Researcher: The target is large ribosomal subunit protein bL21 from Deinococcus geothermalis: MFAIIQSGGKQYRVQEGDVVRVETLKGEAGDKLELKPILVGGNDTLLGDEAARFTVNAEIVEHGLGKKIYIRKYKSGIQYRRRNGHRQPYTAIRITSIA

The starting nanobody, numbered sequentially along the chain, is: EVQLVESGGGLVQAGDSLRLSCTASGRTDSIGTMAWFRQAPGKEREFVSVILIDFRIGDYADSVRGRFSISADSAKNTVYLQMNSLKPEDTAVYYCAVIDLKLLLDMKKVEAVAHWGQGTQVTVSS

Structure prediction before any mutation:
Amino acid sequence: MFAIIQSGGKQYRVQEGDVVRVETLKGEAGDKLELKPILVGGNDTLLGDEAARFTVNAEIVEHGLGKKIYIRKYKSGIQYRRRNGHRQPYTAIRITSIA
Amino acid sequence: EVQLVESGGGLVQAGDSLRLSCTASGRTDSIGTMAWFRQAPGKEREFVSVILIDFRIGDYADSVRGRFSISADSAKNTVYLQMNSLKPEDTAVYYCAVIDLKLLLDMKKVEAVAHWGQGTQVTVSS
């Protein structure tokens, strides 16, 4: 059984036991979340109101920053590396049940 | 800010096939769910099909299930509706729609639509 949830304008396919990095959410590690799926899949596929009968239970694992991305610049015939990092903030959640 | 362009409508005979296309442009980076609705003369706009574009998972109204097929090219923000075994009852203006689930979780309702296309006429003669 899997579900599709929408968070922060993005859709995620999840199963029980998954750890998923989503757009940042408010809360602290250990906080429990109840999410409504837009789709539940398995033997049958359920959408809309039928999927909304289910709840995707999750727990915040951590808040973090993604990998640093930096831009290499070539200047005056000498290669130099500028470390202007940008890291996307995320919230990691663990899917505890879909029911 | 989001523009939807439908194409592929026309006049056909019962039993024929048509393929509709809809391309989204503008601010498309948040478009995850698109749908087709239709409106026959004197009737309310009704759900035809929906697709979650990145997963290519969709559903259909019972009246078209088994005859119509929805697909998507997520790289081009384009959805297609393949309509086979057309019947006179399929005659309608077909509308492409962007679904915003923040409006309503039931993606099969007109109230869930954030953006409509202009529509394309499909006419099926007996």
């Amino acid at each position: 059984m899997f579900a599709i949830i929408q968070s922060g304008g993005k859709q995620y396919r999840v199963q029980e036991g998954d750890v998923v990095r989503v757009e940042t959410l408010k809360g602290e590690a250990g906080d429990k979340l109840e999410l409504k799926p837009i789709l539940v899949g398995g033997n049958d596929t359920l959408l809309g109101d039928e999927a909304a009968r289910f709840t995707v239970n999750a727990e915040i694992v951590e808040h973090g920053l993604g990998k640093k991305i930096y831009i290499r610049k070539y200047k005056s015939g000498i290669q130099y590396r500028r470390r202007n990092g940008h890291r996307q903030p995320y919230t990691a959640i663990r899917i505890t049940s879909i029911a | 800010e989001v523009q939807l362009v439908e194409s592929g409508g026309g006049l056909v005979q019962a039993g024929d096939s048509l393929r509709l296309s809809c391309t989204a442009s503008g601010r498309t980076d948040s478009i995850g769910t698109m749908a087709w609705f239709r409106q026959a003369p004197g009737k309310e706009r009704e759900f035809v099909s929906v697709i979650l574009i990145d997963f290519r998972i969709g559903d259909y109204a019972d009246s078209v299930r088994g005859r119509f097929s929805i697909s998507a090219d997520s790289a081009k923000n384009t959805v297609y509706l393949q309509m086979n075994s057309l019947k006179p009852e399929d005659t309608a203006v077909y509308y492409c729609a962007v679904i915003d689930l923040k409006l309503l979780l039931d993606m099969k309702k007109v109230e869930a639509v954030a953006h409509w296309g202009q529509g394309t006429q499909v006419t099926v003669s007996s």

Modeller: Every structure and outcome here is a computed prediction, untested by experiment.

Researcher: In which direction does p.Leu104Trp, in the binder's CDR3, push binding?

Modeller: Downward, by prediction. Leu104 has no steady target contact, and the tryptophan mutant has no reliable pose, so contacts cannot explain the drop. The starting design remains the parent.

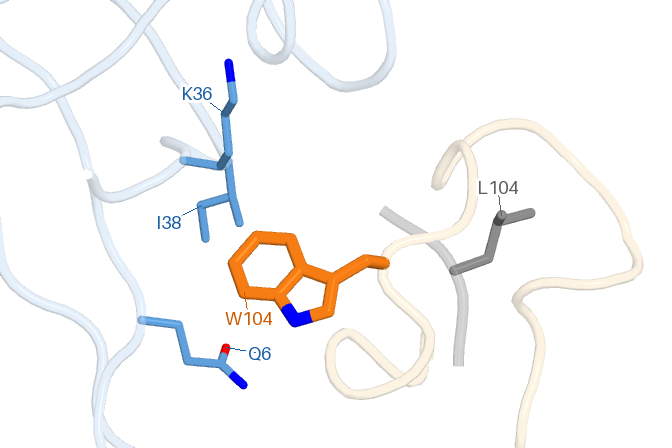
p.Leu104Trp near target Gln6, Lys36 and Ile38, with the old side chain gray, the new one orange and target residues blue. These views use one predicted model apiece and draw its polar contacts as dashes; the text follows the consensus of the predictions, so the two can differ.

Researcher: Would p.Thr33Met/p.Leu52Asn bind weaker than the parent, or stronger?

Modeller: Weaker, the prediction says. In CDR1, Thr33 hydrogen-bonds to target Gln11; in CDR2, Leu52 rests against target Ile4, Ile38 and Leu39. The mutant's placement is uncertain, but removing a hydroxyl and putting an amide on a hydrophobic patch could each hurt.

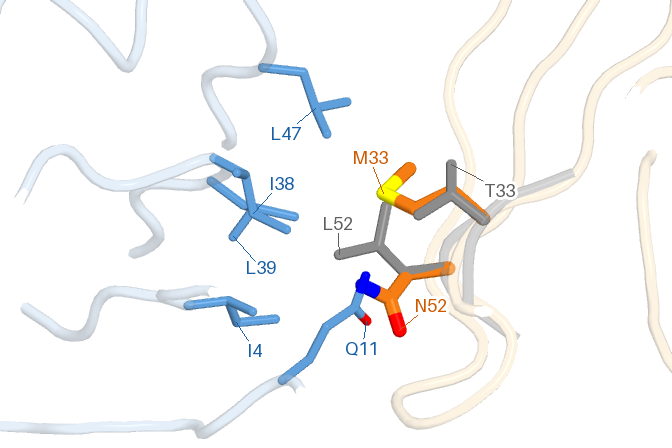
p.Thr33Met/p.Leu52Asn laid onto the parent's pose, with target Ile4, Gln11, Ile38, Leu39 and Leu47.

Researcher: Does binding survive p.Ile53Met, in CDR2, intact?

Modeller: Yes, it is predicted to be about the same, though the mutant's pose is unsure. Ile53 has no lasting target contact, so there may be little to lose. The parent stays.

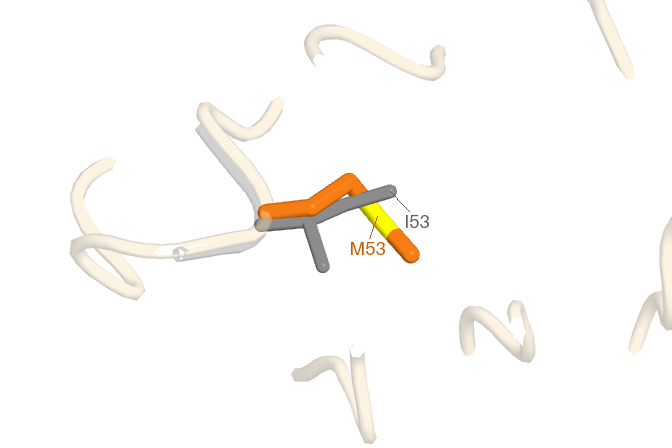
p.Ile53Met, with no target residue close enough to draw.

Researcher: Does p.Asp59Trp/p.Asp106Tyr outperform the parent?

Modeller: No, it is expected to underperform. Asp59 in CDR2 touches target Leu47, and Asp106 in CDR3 sits near the like-charged target Asp49. Removing that repulsion could help, but this doubly aromatic mutant has no dependable pose to show what goes wrong.

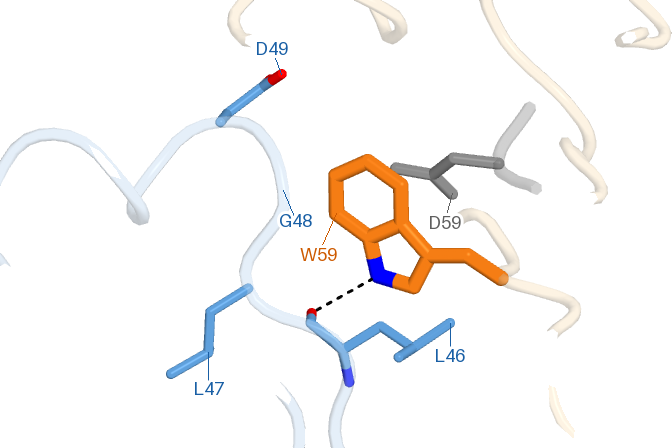
p.Asp59Trp with target Leu46, Leu47, Gly48 and Asp49.

Researcher: If we make p.Gly32Lys/p.Asp59Thr/p.Met107Ile, do we lose affinity?

Modeller: No, we gain predicted affinity, and this becomes the parent. Lys32 in CDR1 only grazes target Gly9 and Gln11. Thr59 keeps the contact with target Leu47 without a charge, and Ile107 in CDR3 trades target Ile38 for Gly48 while keeping Leu47.

CDR3 seems to resettle: Leu104 reaches target Ile38, Leu105 forms a backbone hydrogen bond with target Asp49, Lys108 makes a salt bridge with target Glu50, and Asp106's repulsion disappears. Thr33's hydrogen bond and Leu101's contact with target Ile38 are lost. No single mutation can be credited.

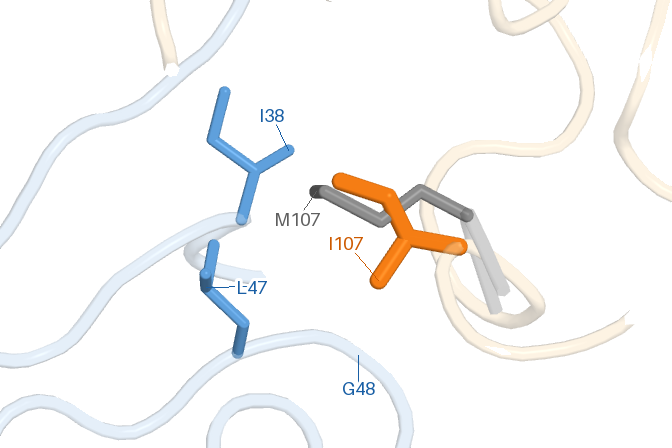
p.Met107Ile with target Ile38, Leu47 and Gly48.

Researcher: Is p.Thr33Ile/p.Phe55Arg an upgrade?

Modeller: No, a large predicted downgrade, with no trustworthy pose. Thr33 only brushes target Gln11, whereas Phe55 in CDR2 covers target Ile4, Gln11, Tyr12 and Arg13. An arginine there might be repelled by Arg13, though Ile33 could also contribute.

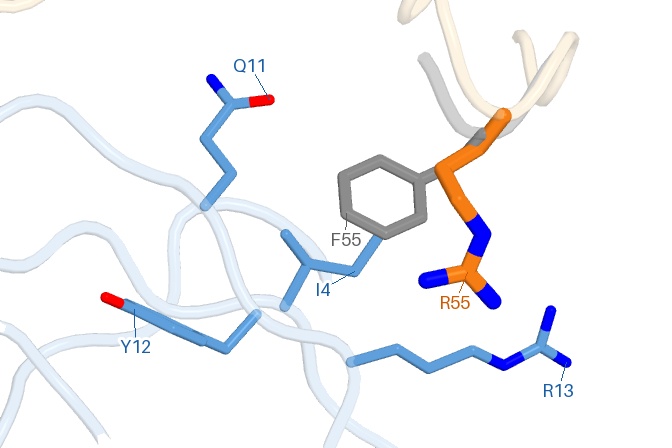
p.Phe55Arg laid onto the parent's pose, with target Ile4, Gln11, Tyr12 and Arg13.

Researcher: Which way does p.Thr59Val/p.Leu104Ile/p.Leu105Ile push binding?

Modeller: Downward, as modelled. In the parent, Thr59 touches target Leu47, Leu104 meets target Ile38, and Leu105 bonds to target Asp49's backbone and contacts Ala52. Branching close to the backbone may disturb CDR3, but the mutant's pose is too uncertain to tell.

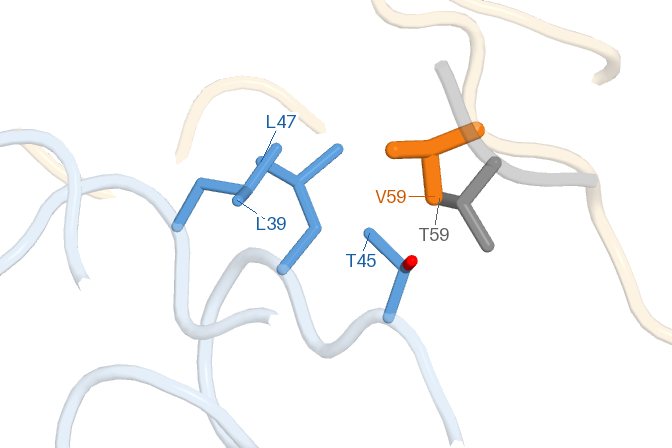
p.Thr59Val with target Leu39, Thr45 and Leu47.

Researcher: Would p.Leu104Trp bind weaker or stronger than the present parent?

Modeller: Much stronger, by prediction, and it is carried forward. Leucine reaches only target Ile38, while the broad indole spreads over target Lys36, Pro37, Ile38, Gly48 and Ala52. Leu101 gains contact with target Gln11, although Leu105 loses its backbone bond. The same mutation hurts the starting design, so its value probably depends on the intervening mutations bringing position 104 against the target.

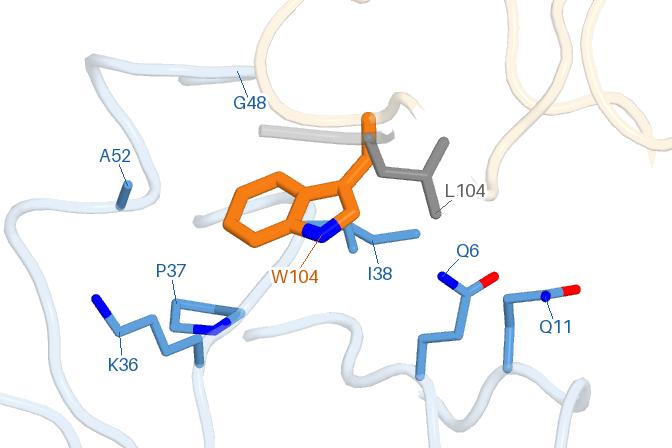
p.Leu104Trp with target Gln6, Gln11, Lys36, Pro37, Ile38, Gly48 and Ala52.

Researcher: Does binding survive p.Phe55Leu/p.Leu105Phe intact?

Modeller: No, predicted binding weakens sharply. Phe55 lies against target Ile4, Gln11 and Arg13, while Leu105 just skims target Gly48, Asp49 and Ala52. Both stay hydrophobic, so shape may matter, but without a reliable pose the cause is unresolved.

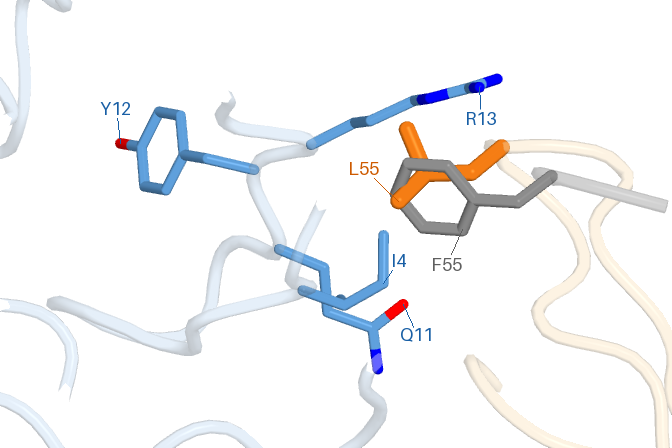
p.Phe55Leu with target Ile4, Gln11, Tyr12 and Arg13.

Researcher: Does p.Leu52Phe outperform the parent?

Modeller: Yes, it is predicted to, and it becomes the parent. Leu52 by now touches only target Ile4; phenylalanine spans target Ile4, Ile38, Leu39 and Leu47, probably filling that hydrophobic patch better. Lys108 also reaches target Leu47, while Trp104 slips off target Pro37.

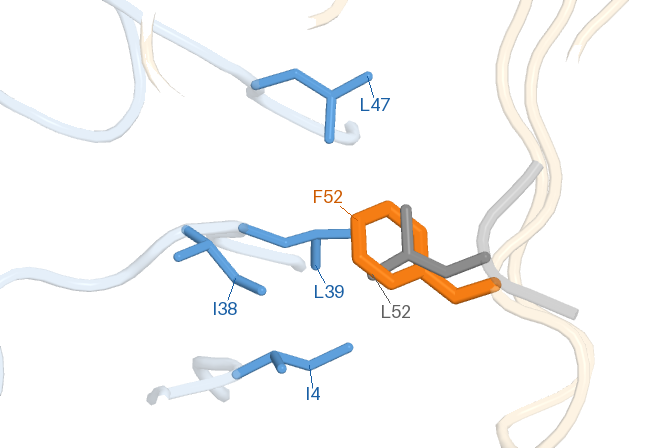
p.Leu52Phe with target Ile4, Ile38, Leu39 and Leu47.

Researcher: Does p.Phe55Val/p.Leu101Pro cost us affinity?

Modeller: No, computed affinity rises, and both mutations are kept. The smaller Val55 retains target Ile4, Gln11, Tyr12 and Arg13. Pro101 in CDR3 gives up packing against target Gln11 and Ile38 but keeps a backbone hydrogen bond to Gln6, and may stiffen the loop.

Lys32's backbone and Thr33 now hydrogen-bond to target Gln11, and the binder's framework Phe47 meets the target's Leu47, though Ile57 leaves target Phe2. The pair may seat the binder more closely, but their effects cannot be separated.

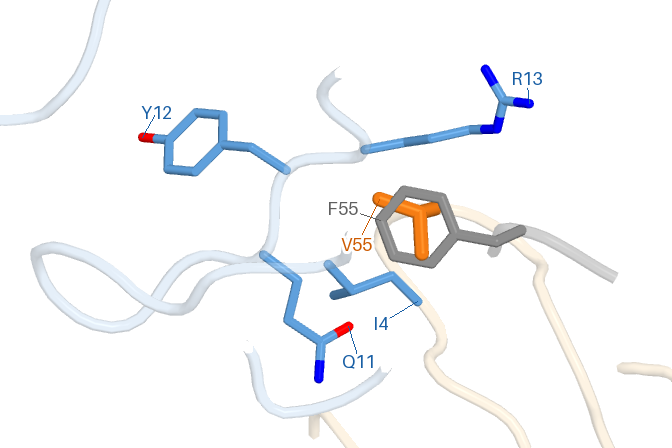
p.Phe55Val with target Ile4, Gln11, Tyr12 and Arg13.

Researcher: Is p.Val50Leu/p.Asp54Glu/p.Leu105Val an upgrade?

Modeller: No, a steep downgrade in the prediction. In CDR2, Leu50 still touches target Leu47, and Val105 holds on to target Asp49. Glu54 still bonds to target Gln11's backbone but loses Asp54's own backbone bond and packing there. Ile53's backbone bond to Gln11 also goes, as do Phe47's contact with target Leu47 and Thr59's with target Thr45. The longer CDR2 side chains may displace that loop.

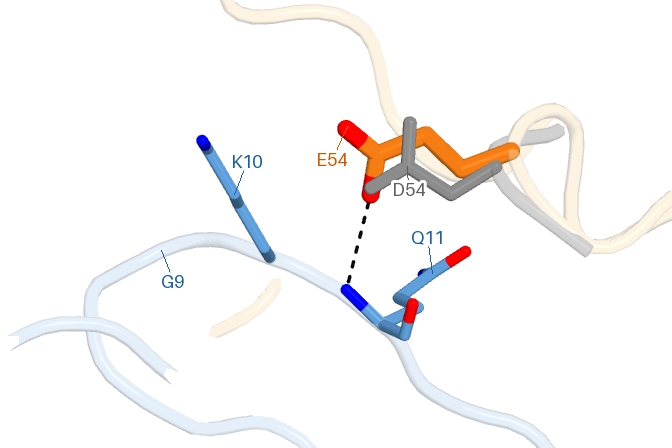
p.Asp54Glu with target Gly9, Lys10 and Gln11.

Researcher: In which direction does p.Trp104Leu push binding?

Modeller: Downward, the model indicates. Leucine keeps target Ile38 but abandons Lys36, Pro37, Gly48 and Ala52. Thr59 picks up target Leu39, but Pro101 loses its bond to target Gln6 and Leu105 its packing against target Asp49, suggesting that the indole also steadies its neighbours.

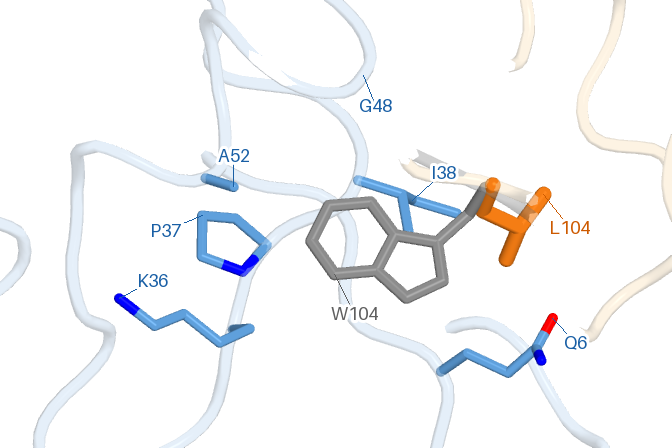
p.Trp104Leu with target Gln6, Lys36, Pro37, Ile38, Gly48 and Ala52.

Researcher: Would p.Trp104Ser bind weaker than the parent, or stronger?

Modeller: Far weaker, in the model. Small, polar serine makes no steady target contact. Pro101 and Leu105 lose their backbone bonds, and Asp106 again approaches the like-charged target Asp49. New contacts from Lys32 to target Gln11 and Ile57 to target Phe2 apparently cannot compensate.

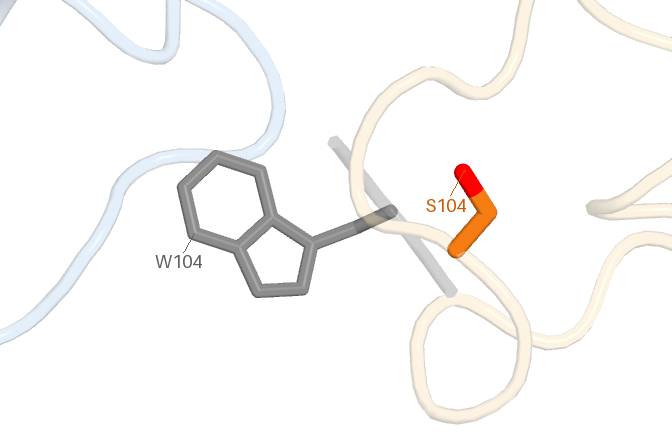
p.Trp104Ser with the parent laid onto the new pose and no target residue close enough to draw.

Researcher: Does binding survive p.Ile57Val, in CDR2, intact?

Modeller: No, it is expected to weaken. Isoleucine contacts target Ile4 and Arg13; valine, one carbon smaller, contacts Ile4 and Phe2. Reaching Arg13 may be worth more than touching Phe2.

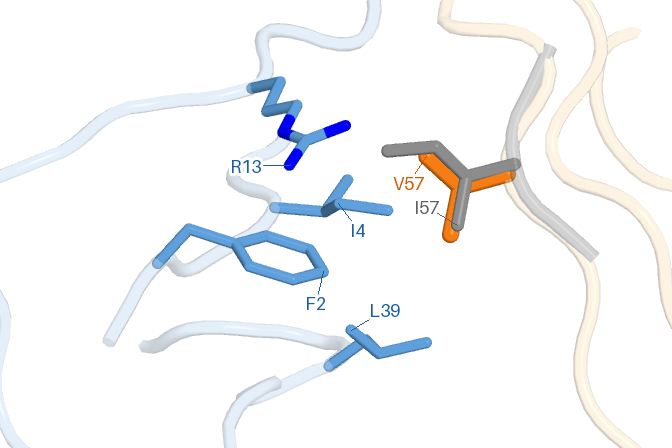
p.Ile57Val with target Phe2, Ile4, Arg13 and Leu39.

Researcher: Does p.Lys32Leu/p.Val55Ile/p.Thr59Ser outperform the parent?

Modeller: No, it falls short in predicted binding. Leu32 swaps a backbone bond to target Gln11 for packing, Ile55 loses target Arg13, and Ser59 loses target Thr45 while keeping Leu47. Ile57 gains target Phe2, but Phe52 and Ile53 release Gln11, and Phe47 leaves target Leu47. The losses are too scattered to assign to one mutation.

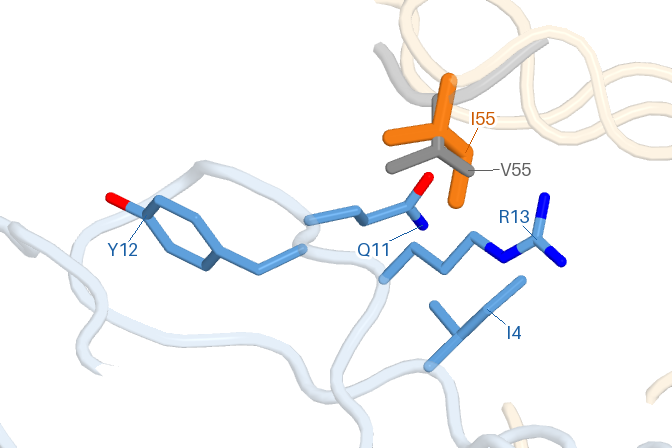
p.Val55Ile with target Ile4, Gln11, Tyr12 and Arg13.

Researcher: If we make p.Thr33Val/p.Phe52Tyr/p.Ile53Ser, do we lose affinity?

Modeller: Yes, predicted affinity falls heavily. Val33 lacks threonine's hydroxyl and Ser53 loses a backbone bond, leaving both scarcely touching target Gln11. Tyr52 keeps phenylalanine's contacts but brings a hydroxyl to a hydrophobic patch. Both the lost bonds and that added polarity could contribute.

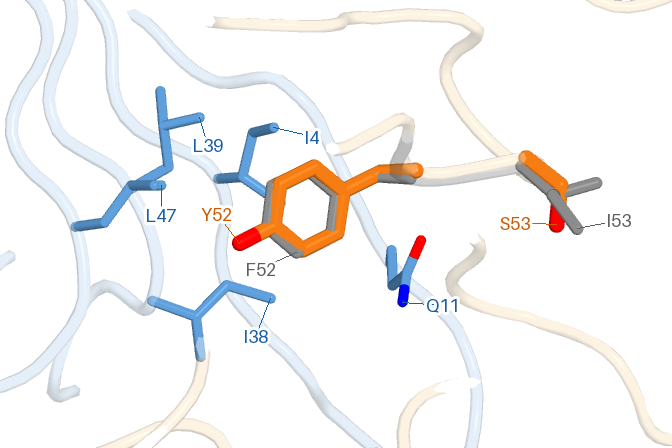
p.Phe52Tyr/p.Ile53Ser with target Ile4, Gln11, Ile38, Leu39 and Leu47.

Researcher: Is p.Lys32Asn an upgrade?

Modeller: No, more of a predicted sidegrade, so Lys32 stays. Asparagine keeps the backbone bond to target Gln11, adds packing and a side-chain bond there, and bonds to target Gly9's backbone. These extras bring no clear gain, perhaps because they merely replace bonds to water.

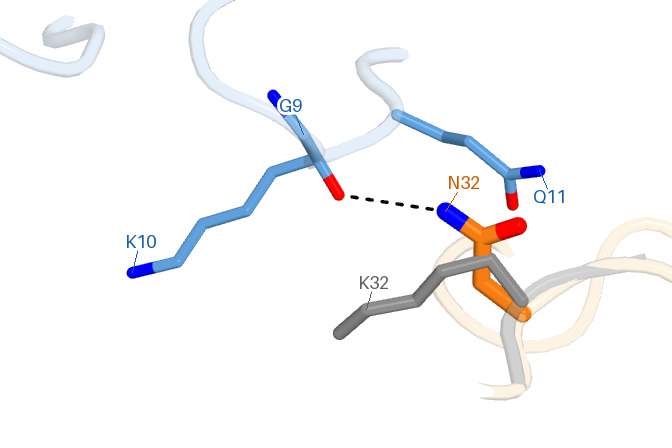
p.Lys32Asn with target Gly9, Lys10 and Gln11.

Researcher: Which way does p.Phe52Leu/p.Ile57Met push binding?

Modeller: Downward, by prediction. Leu52 keeps target Ile4, Ile38 and Leu39 but loses Gln11 and Leu47. Met57 moves from target Ile4 and Arg13 to Phe2 and Leu39, and Phe47 leaves target Leu47. This fits the earlier preference for phenylalanine at 52, though methionine may share the blame.

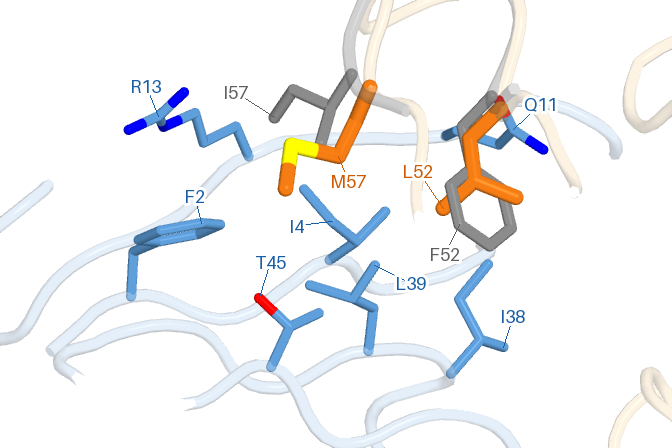
p.Phe52Leu/p.Ile57Met with target Phe2, Ile4, Gln11, Arg13, Ile38, Leu39 and Thr45.

Researcher: Which design comes out best overall?

Modeller: The one carrying p.Gly32Lys/p.Leu52Phe/p.Phe55Val/p.Asp59Thr/p.Leu101Pro/p.Leu104Trp/p.Met107Ile. It is predicted to bind far better than the start, with a confidently modelled interface.

Its sequence is: EVQLVESGGGLVQAGDSLRLSCTASGRTDSIKTMAWFRQAPGKEREFVSVIFIDVRIGTYADSVRGRFSISADSAKNTVYLQMNSLKPEDTAVYYCAVIDPKLWLDIKKVEAVAHWGQGTQVTVSS

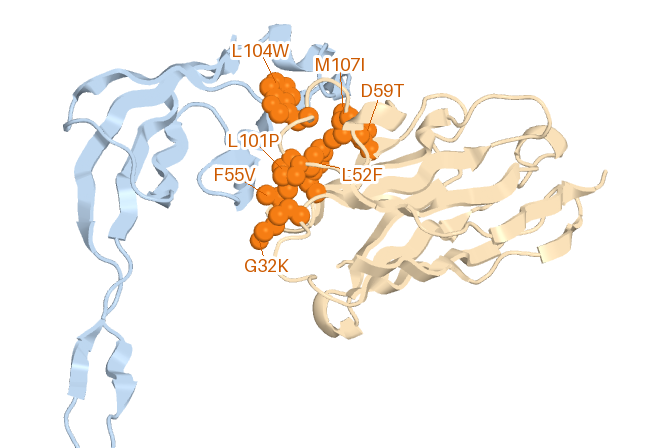
The final complex, target pale blue and binder pale orange, with side chains that differ from the start as orange spheres.

Researcher: What does this target want from a binder?

Modeller: The predictions favor two aromatic anchors: Phe52 on the target's hydrophobic Ile4, Ile38, Leu39 and Leu47, and Trp104 across target Lys36 to Ile38, Gly48 and Ala52, provided CDR3 sits close enough. Ile57 suits target Ile4 and Arg13, with Val55 alongside, while binder Phe47, Val50, Thr59 and Ile107 surround target Leu47.

They also favor hydrogen bonds to target Gln11 from Thr33, Asp54 and the backbone at 32 and 53, with lysine or asparagine acceptable at 32. CDR3 adds backbone bonds from Pro101 to target Gln6 and Leu105 to target Asp49, plus Lys108's salt bridge to target Glu50.

They disfavor shrinking either anchor or Ile57. Polar groups at 52, arginine at 55, longer side chains at 50 and 54, and replacements for Thr33 or Leu105 also look risky, although that evidence comes only from combined mutations.